The target is adenylate kinase from Enterococcus.

Target sequence: MRRNTKKAKFFIALVKKYQMSPFYSFEILKEIYLYKVTDREISGLLNALKNDELLETNQKRITRSGRVQYIWKLTEKGMIEYHRLMEL

Starting minibinder sequence: SIDSLSLSSPTDRRILGTILDIIAAQPRRVRRRMKRAFRAFIRRKRRAAGGDADAQSNLNALEDQLDDID

Predicted complex (target, then binder):
Amino acid sequence: MRRNTKKAKFFIALVKKYQMSPFYSFEILKEIYLYKVTDREISGLLNALKNDELLETNQKRITRSGRVQYIWKLTEKGMIEYHRLMEL
Amino acid sequence: SIDSLSLSSPTDRRILGTILDIIAAQPRRVRRRMKRAFRAFIRRKRRAAGGDADAQSNLNALEDQLDDID
């Protein structure tokens, strides 16, 4: 992954916050960005990282409102890429 | 009024997120009443947003946060 891009900064922030723990997209919006970005922008970045195999979403839950919530998690490849980015 | 808050405003979205944090901190009886009121607000905003995909997506995130409150 190219350094100093929006995608790389997003990925680094995710790994610093969650590491190998699972998370939902709404938590990123709330806890990392304080609603300064849109949910669609976050969903786009998550899908890009999934396509790079740096994140996975193998599980989902159905909320009380009937919405599908994907459970996101860092992959082993993602952790290796994080260490590569942090080495300069 | 809460109905005046815009889903296109980052400041207003943050206010809505703060309201959800306040709801989560309430005793169960008050929390359930406030959650019902917030769902009604979400329904009103969904109707107003119509085909605005960004607004609907932001409402989805708020509703997911609401549903995460026990």

All structures and binding effects here are computed rather than measured, so they could be mistaken.

Q: How is the binder variant R39W/A53R predicted to fare against the target, compared with the starting design?

A: It fares better and becomes the running best. On binder helix 2, W39 gives up a hydrogen bond to target S65 but rests against target R64, possibly relieving repulsion between arginines. On helix 3, R53 brings a like charge near target R40. Neither swap can be credited alone.

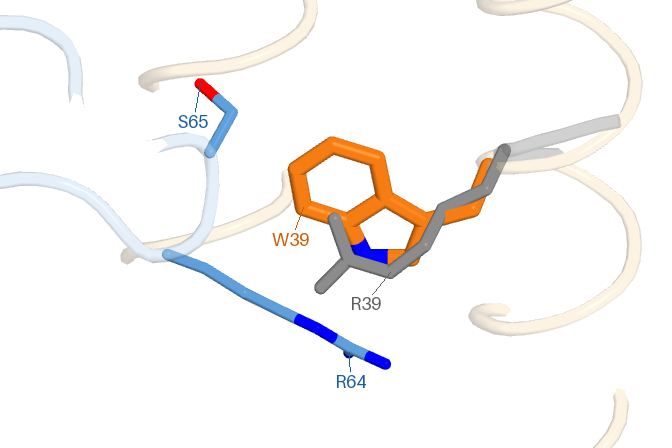
R39W beside target R64 and S65, with the old side chain gray, the new one orange and target residues blue. Throughout, dashed lines are the polar contacts of just the one model drawn; the text follows the consensus of the predictions, so the two can differ.

Q: Is E63L/D64G/Q65L positive, negative or null for predicted affinity?

A: Strongly negative, most likely. These helix 3 swaps remove the salt bridges from binder E63 and D64 to target R67, plus hydrogen bonds to target S65 and Y35. No reliable complex emerges, so blaming those polar losses is an inference.

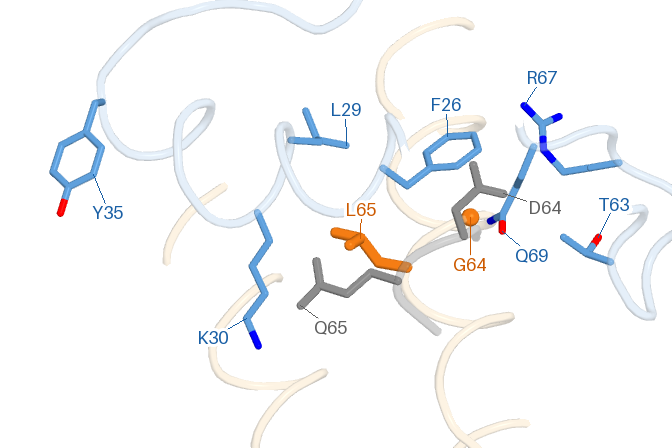
Q65L and D64G among target F26, K30, Y35, R67 and Q69.

Q: Is the E63L/D67Y variant predicted to bind the target more strongly?

A: No, it appears to bind far more weakly. Binder E63 and D67 pair with target R67 and R61, respectively. Their replacements cannot be placed reliably, but neutral side chains plausibly suit this arginine-rich surface less well.

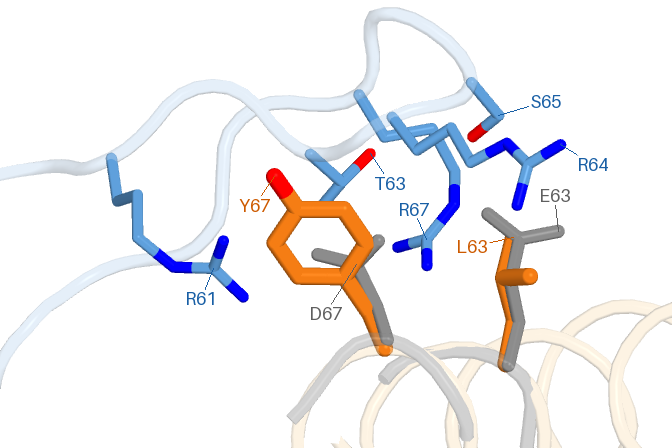
D67Y and E63L laid onto the earlier design's pose, near target R61, S65 and R67.

Q: Is R53Q/Q65T expected to retain, exceed or fall short of the binding of the running best?

A: It falls short. Binder Q53 removes a like charge near target R40, but the short T65 only grazes target F26, K30 and Y35, where glutamine packs and hydrogen-bonds. The salt bridge from binder D21 to target K30 also disappears. Lost reach may outweigh the charge relief.

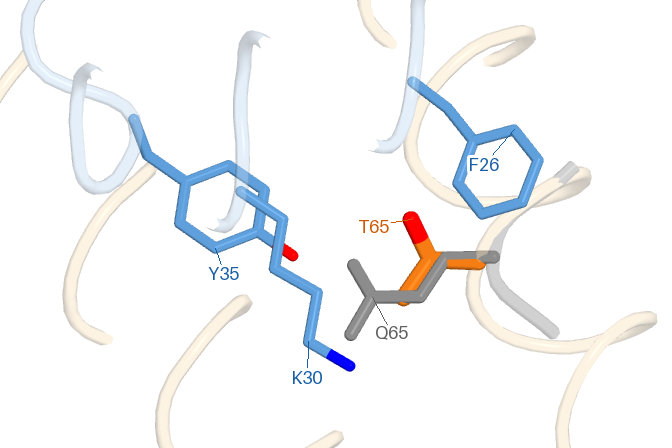
Q65T beside target F26, K30 and Y35.

Q: How does R14M/S57I/D67T fare in the prediction, compared with the running best?

A: It fares much worse, with no dependable placement. Binder R14, on helix 1 against target Y35, is replaced, as are S57, which hydrogen-bonds to target D39, and D67, which pairs with target R61. Any of these could matter.

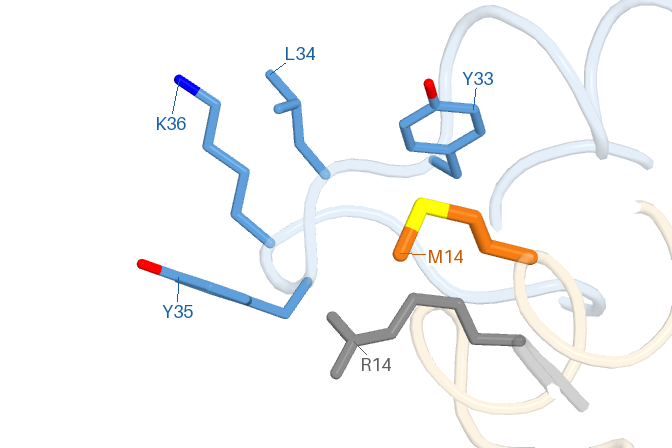
R14M beside target L34, Y35 and K36.

Q: Would you rate D64R as positive, negative or null for computed affinity?

A: Very negative, most likely. Binder D64 lies against target F26 and Q69 and forms a salt bridge with target R67. The variant has no trustworthy bound structure, but reversing this charge probably turns attraction into repulsion while adding bulk.

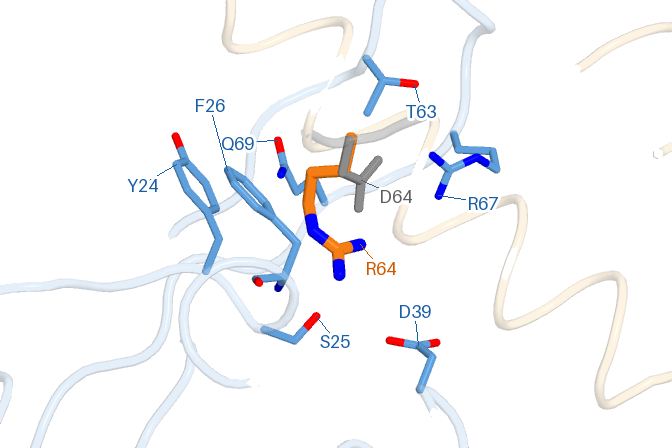
D64R laid onto the earlier design's pose, near target F26, R67 and Q69.

Q: Is the W39D/D67W variant predicted to bind more strongly?

A: No, it appears to bind more weakly. Binder D39 could in principle attract target R64, but the swaps remove the tryptophan resting there and the acid paired with target R61. The new contacts are too uncertain to explain the result.

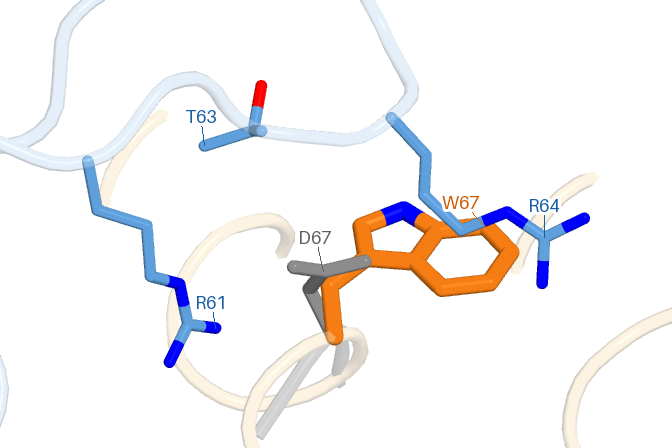
D67W beside target R61, T63 and R64.

Q: Does P10H/R13I retain, exceed or fall short of the running best's modelled binding?

A: It falls far short. Binder P10 and R13 only brush the target loop around Y35, and the variant cannot be positioned reliably, so contacts explain little. The swaps might disturb the start of helix 1.

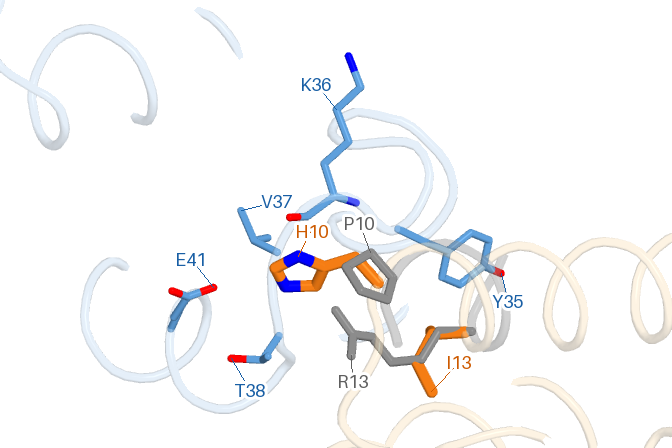
P10H and R13I beside target Y35, K36, V37 and T38.

Q: How is S8D/R14Q expected to fare against the target?

A: It fares better, and both swaps carry forward. Binder loop position 8 has no lasting target contact either way. Binder Q14 touches target Y35 more lightly than arginine but removes a positive charge beside target K36, a plausible benefit. Binder L62 also settles against that tyrosine.

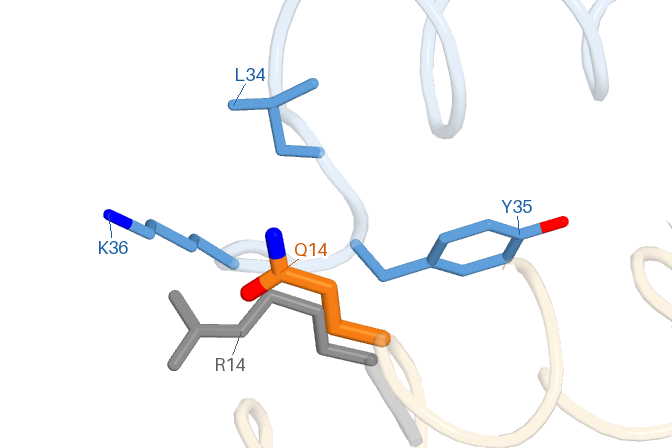
R14Q beside target L34, Y35 and K36.

Q: Is Q65R positive, negative or null for predicted affinity?

A: Sharply negative, most likely. Binder R65 keeps glutamine's contacts with target F26, K30 and Y35, but puts a positive charge beside the lysine. Repulsion may explain why binder D21 loses its salt bridge to target K30. Binder R13 also loses contacts with target Y35 and V37.

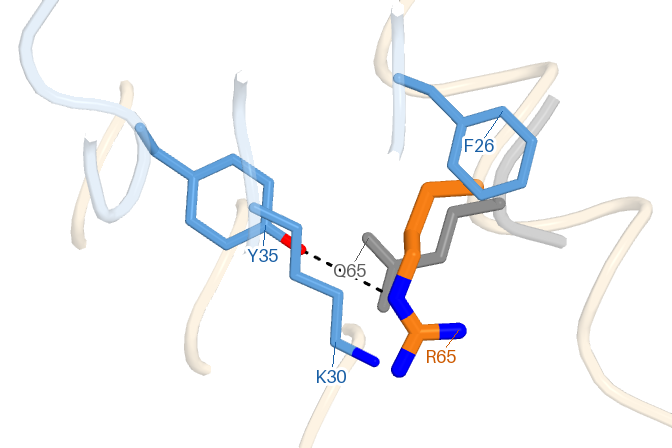
Q65R beside target F26, K30 and Y35.

Q: Is the L62F variant predicted to bind the target more strongly?

A: Yes, it appears to, and it becomes the running best. Both side chains lie against target Y35 from binder helix 3, but the aromatic ring probably offers the tyrosine a broader surface. Binder Q14 now rests against that tyrosine too.

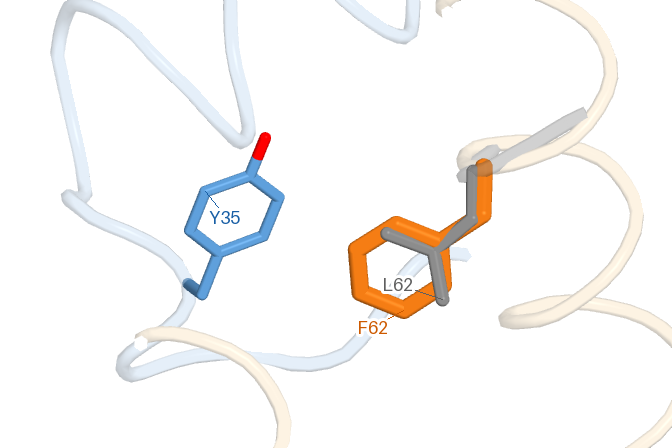
L62F beside target Y35.

Q: Is W39R/D68I expected to retain, exceed or fall short of the running best's binding?

A: It falls short. Binder I68 keeps contact with target F26 and adds target Y24, but removes an acid, and neighbouring D67 loses its salt bridge to target R61. Binder R39 returns a like charge near target R64. Poorer charge matching may outweigh the extra packing.

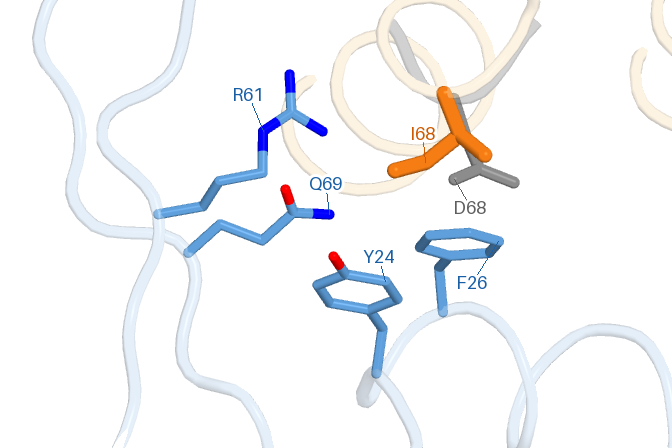
D68I among target Y24, F26, R61 and Q69.

Q: How is D54N/F62Y/D64G predicted to fare, compared with the running best?

A: It fares far worse. Binder Y62 still meets target Y35, but N54 loses the salt bridge to target R40. Binder G64 trades the bridge to target R67 and packing against target F26 and Q69 for a backbone hydrogen bond to target R61. The missing acids are likely culprits, and glycine may also loosen the helix.

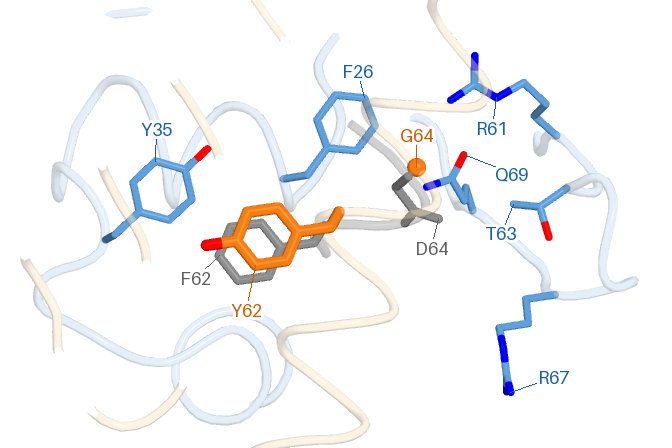
D64G and F62Y among target F26, Y35, R61 and R67.

Q: Would you rate D21F/R46N/D67E as positive, negative or null for modelled affinity?

A: Strongly negative, most likely. Binder F21 loses the salt bridge to target K30 and finds no stable partner. Binder E67 touches target T63 and R64 instead of pairing with target R61. These losses seem to outweigh any relief from binder N46 removing a positive charge near target R67.

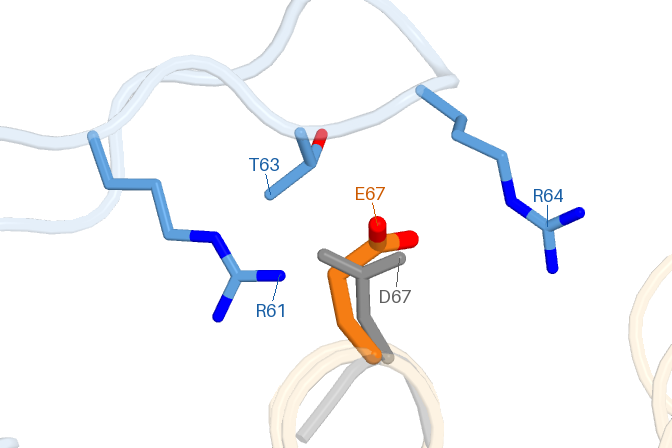
D67E beside target R61, T63 and R64.

Q: Is the Q14M/D67T variant predicted to bind more strongly?

A: No, it appears to bind much more weakly. Binder Q14 hydrogen-bonds to the backbone of target L34, and binder D67 pairs with target R61. Methionine and threonine presumably cannot fill those roles, though the variant's placement is uncertain.

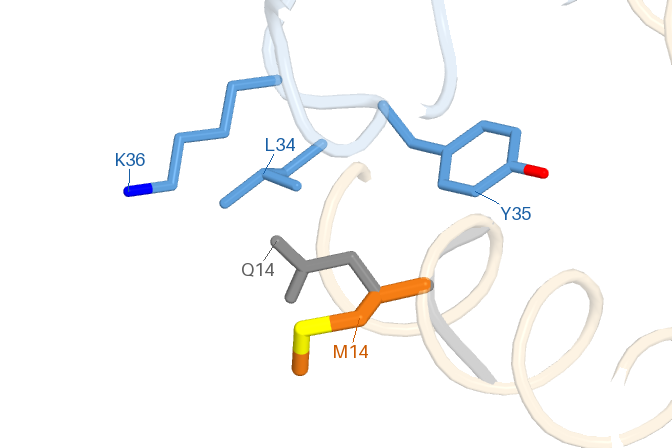
Q14M laid onto the earlier design's pose, near target L34, Y35 and K36.

Q: Does D8S/W39R/N58E retain, exceed or fall short of the running best's computed binding?

A: It exceeds it, and all three swaps carry forward. On helix 3, binder E58 keeps the hydrogen bond to the backbone of target D39 and adds packing against target T38 and D39. Binder R39 regains its bond to target S65 despite nearby target R64, binder D67 bonds to target T63, and binder S8 makes no lasting contact. Since two swaps restore starting residues, E58 is a tempting explanation, but this step does not isolate it.

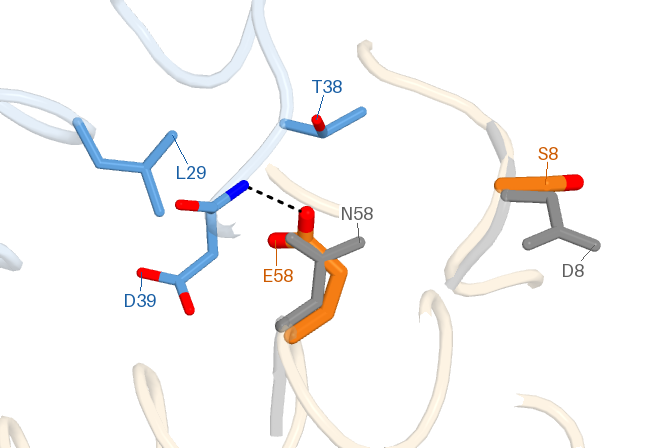
N58E and D8S, shown with target L29, T38 and D39.

Q: How is E58N/F62L expected to fare against the target?

A: It fares much worse. Binder N58 keeps the backbone bond but loses the packing against target T38 and D39. Binder L62 still touches target Y35, while binder Q14 slips off it. This fits the earlier gain from L62F and suggests that snug packing matters here.

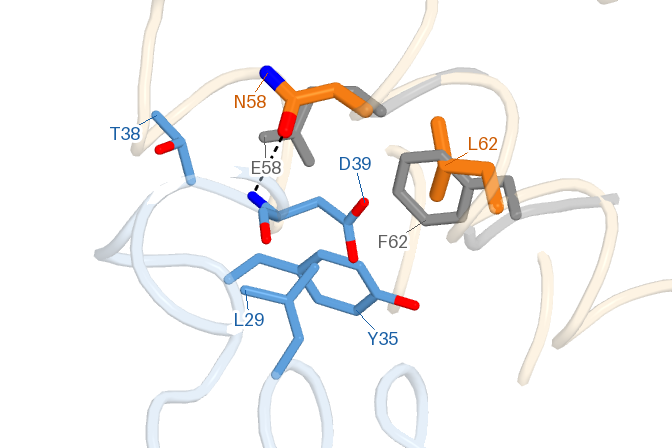
E58N and F62L beside target Y35, T38 and D39.

Q: Is R39K/E58T/D68S positive, negative or null for predicted affinity?

A: Very negative, most likely. Binder K39 preserves the hydrogen bond to target S65, but T58 scarcely reaches target D39, and S68 loses the salt bridge to target R61. The shorter side chains on helix 3 are the likelier cause.

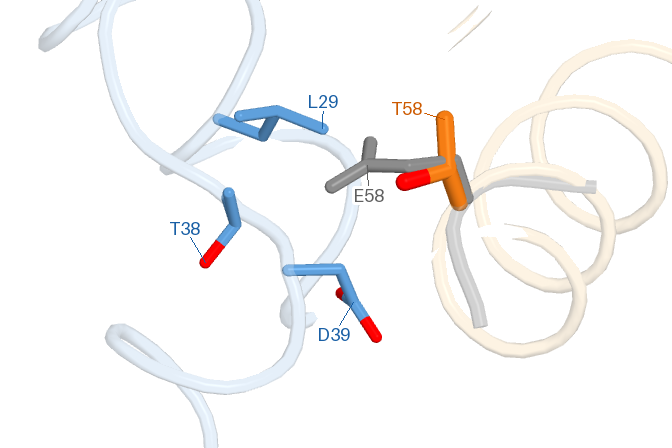
E58T beside target L29, T38 and D39.

Q: Is the G17Y/D54Y variant predicted to bind the target more strongly?

A: No, it appears to bind far more weakly. On helix 1, binder Y17 gains packing against target L29 and Y35, yet binder R13 loses its hydrogen bonds to the backbone of target Y35 and V37, perhaps through crowding. Binder Y54 rests against target R40 without aspartate's salt bridge.

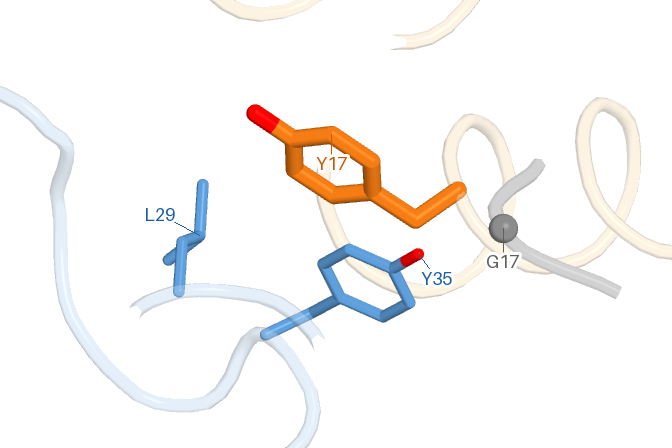
G17Y beside target L29 and Y35.

The overall best design carries R14Q/A53R/N58E/L62F relative to the start. It is predicted to bind far better than the starting design, with a confidently modelled interface.

Final sequence: SIDSLSLSSPTDRQILGTILDIIAAQPRRVRRRMKRAFRAFIRRKRRAAGGDRDAQSELNAFEDQLDDID

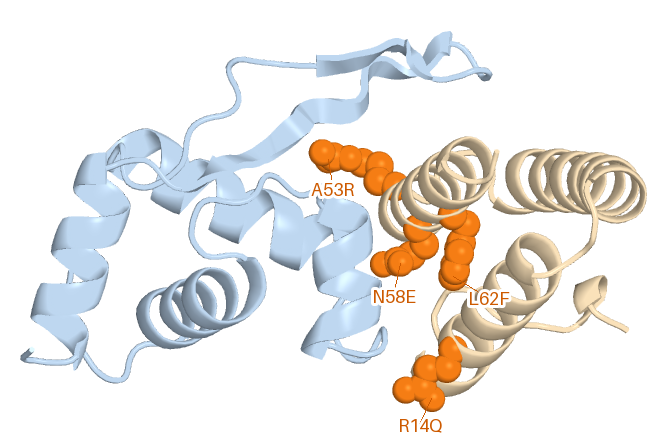
The final complex, with the target pale blue, the binder pale orange and side chains that differ from the start as orange spheres.

The predictions favor an acidic helix 3 facing the target's arginines: binder D54 with target R40, D64 with target R67, and D68 with target R61. Binder D67 hydrogen-bonds to target T63 and S65, and every variant replacing it fares worse, though always alongside other swaps. On helix 1, binder D21 adds a salt bridge to target K30.

Around target Y35, they favor phenylalanine at binder position 62 and neutral glutamine at 65, both supported by single swaps. Binder R13 and Q14 supply hydrogen bonds to that loop's backbone, while the long E58 reaches target T38 and D39. The evidence at binder positions 39 and 53 is less clear, since the best design tolerates arginines there near target arginines.

The predictions argue against positive charge at binder positions 64 and 65, against trading interface acids for hydrophobic side chains or glycine, and, more tentatively, against bulk at position 17. Added packing does not appear to pay when it costs salt bridges or hydrogen bonds to the target's backbone.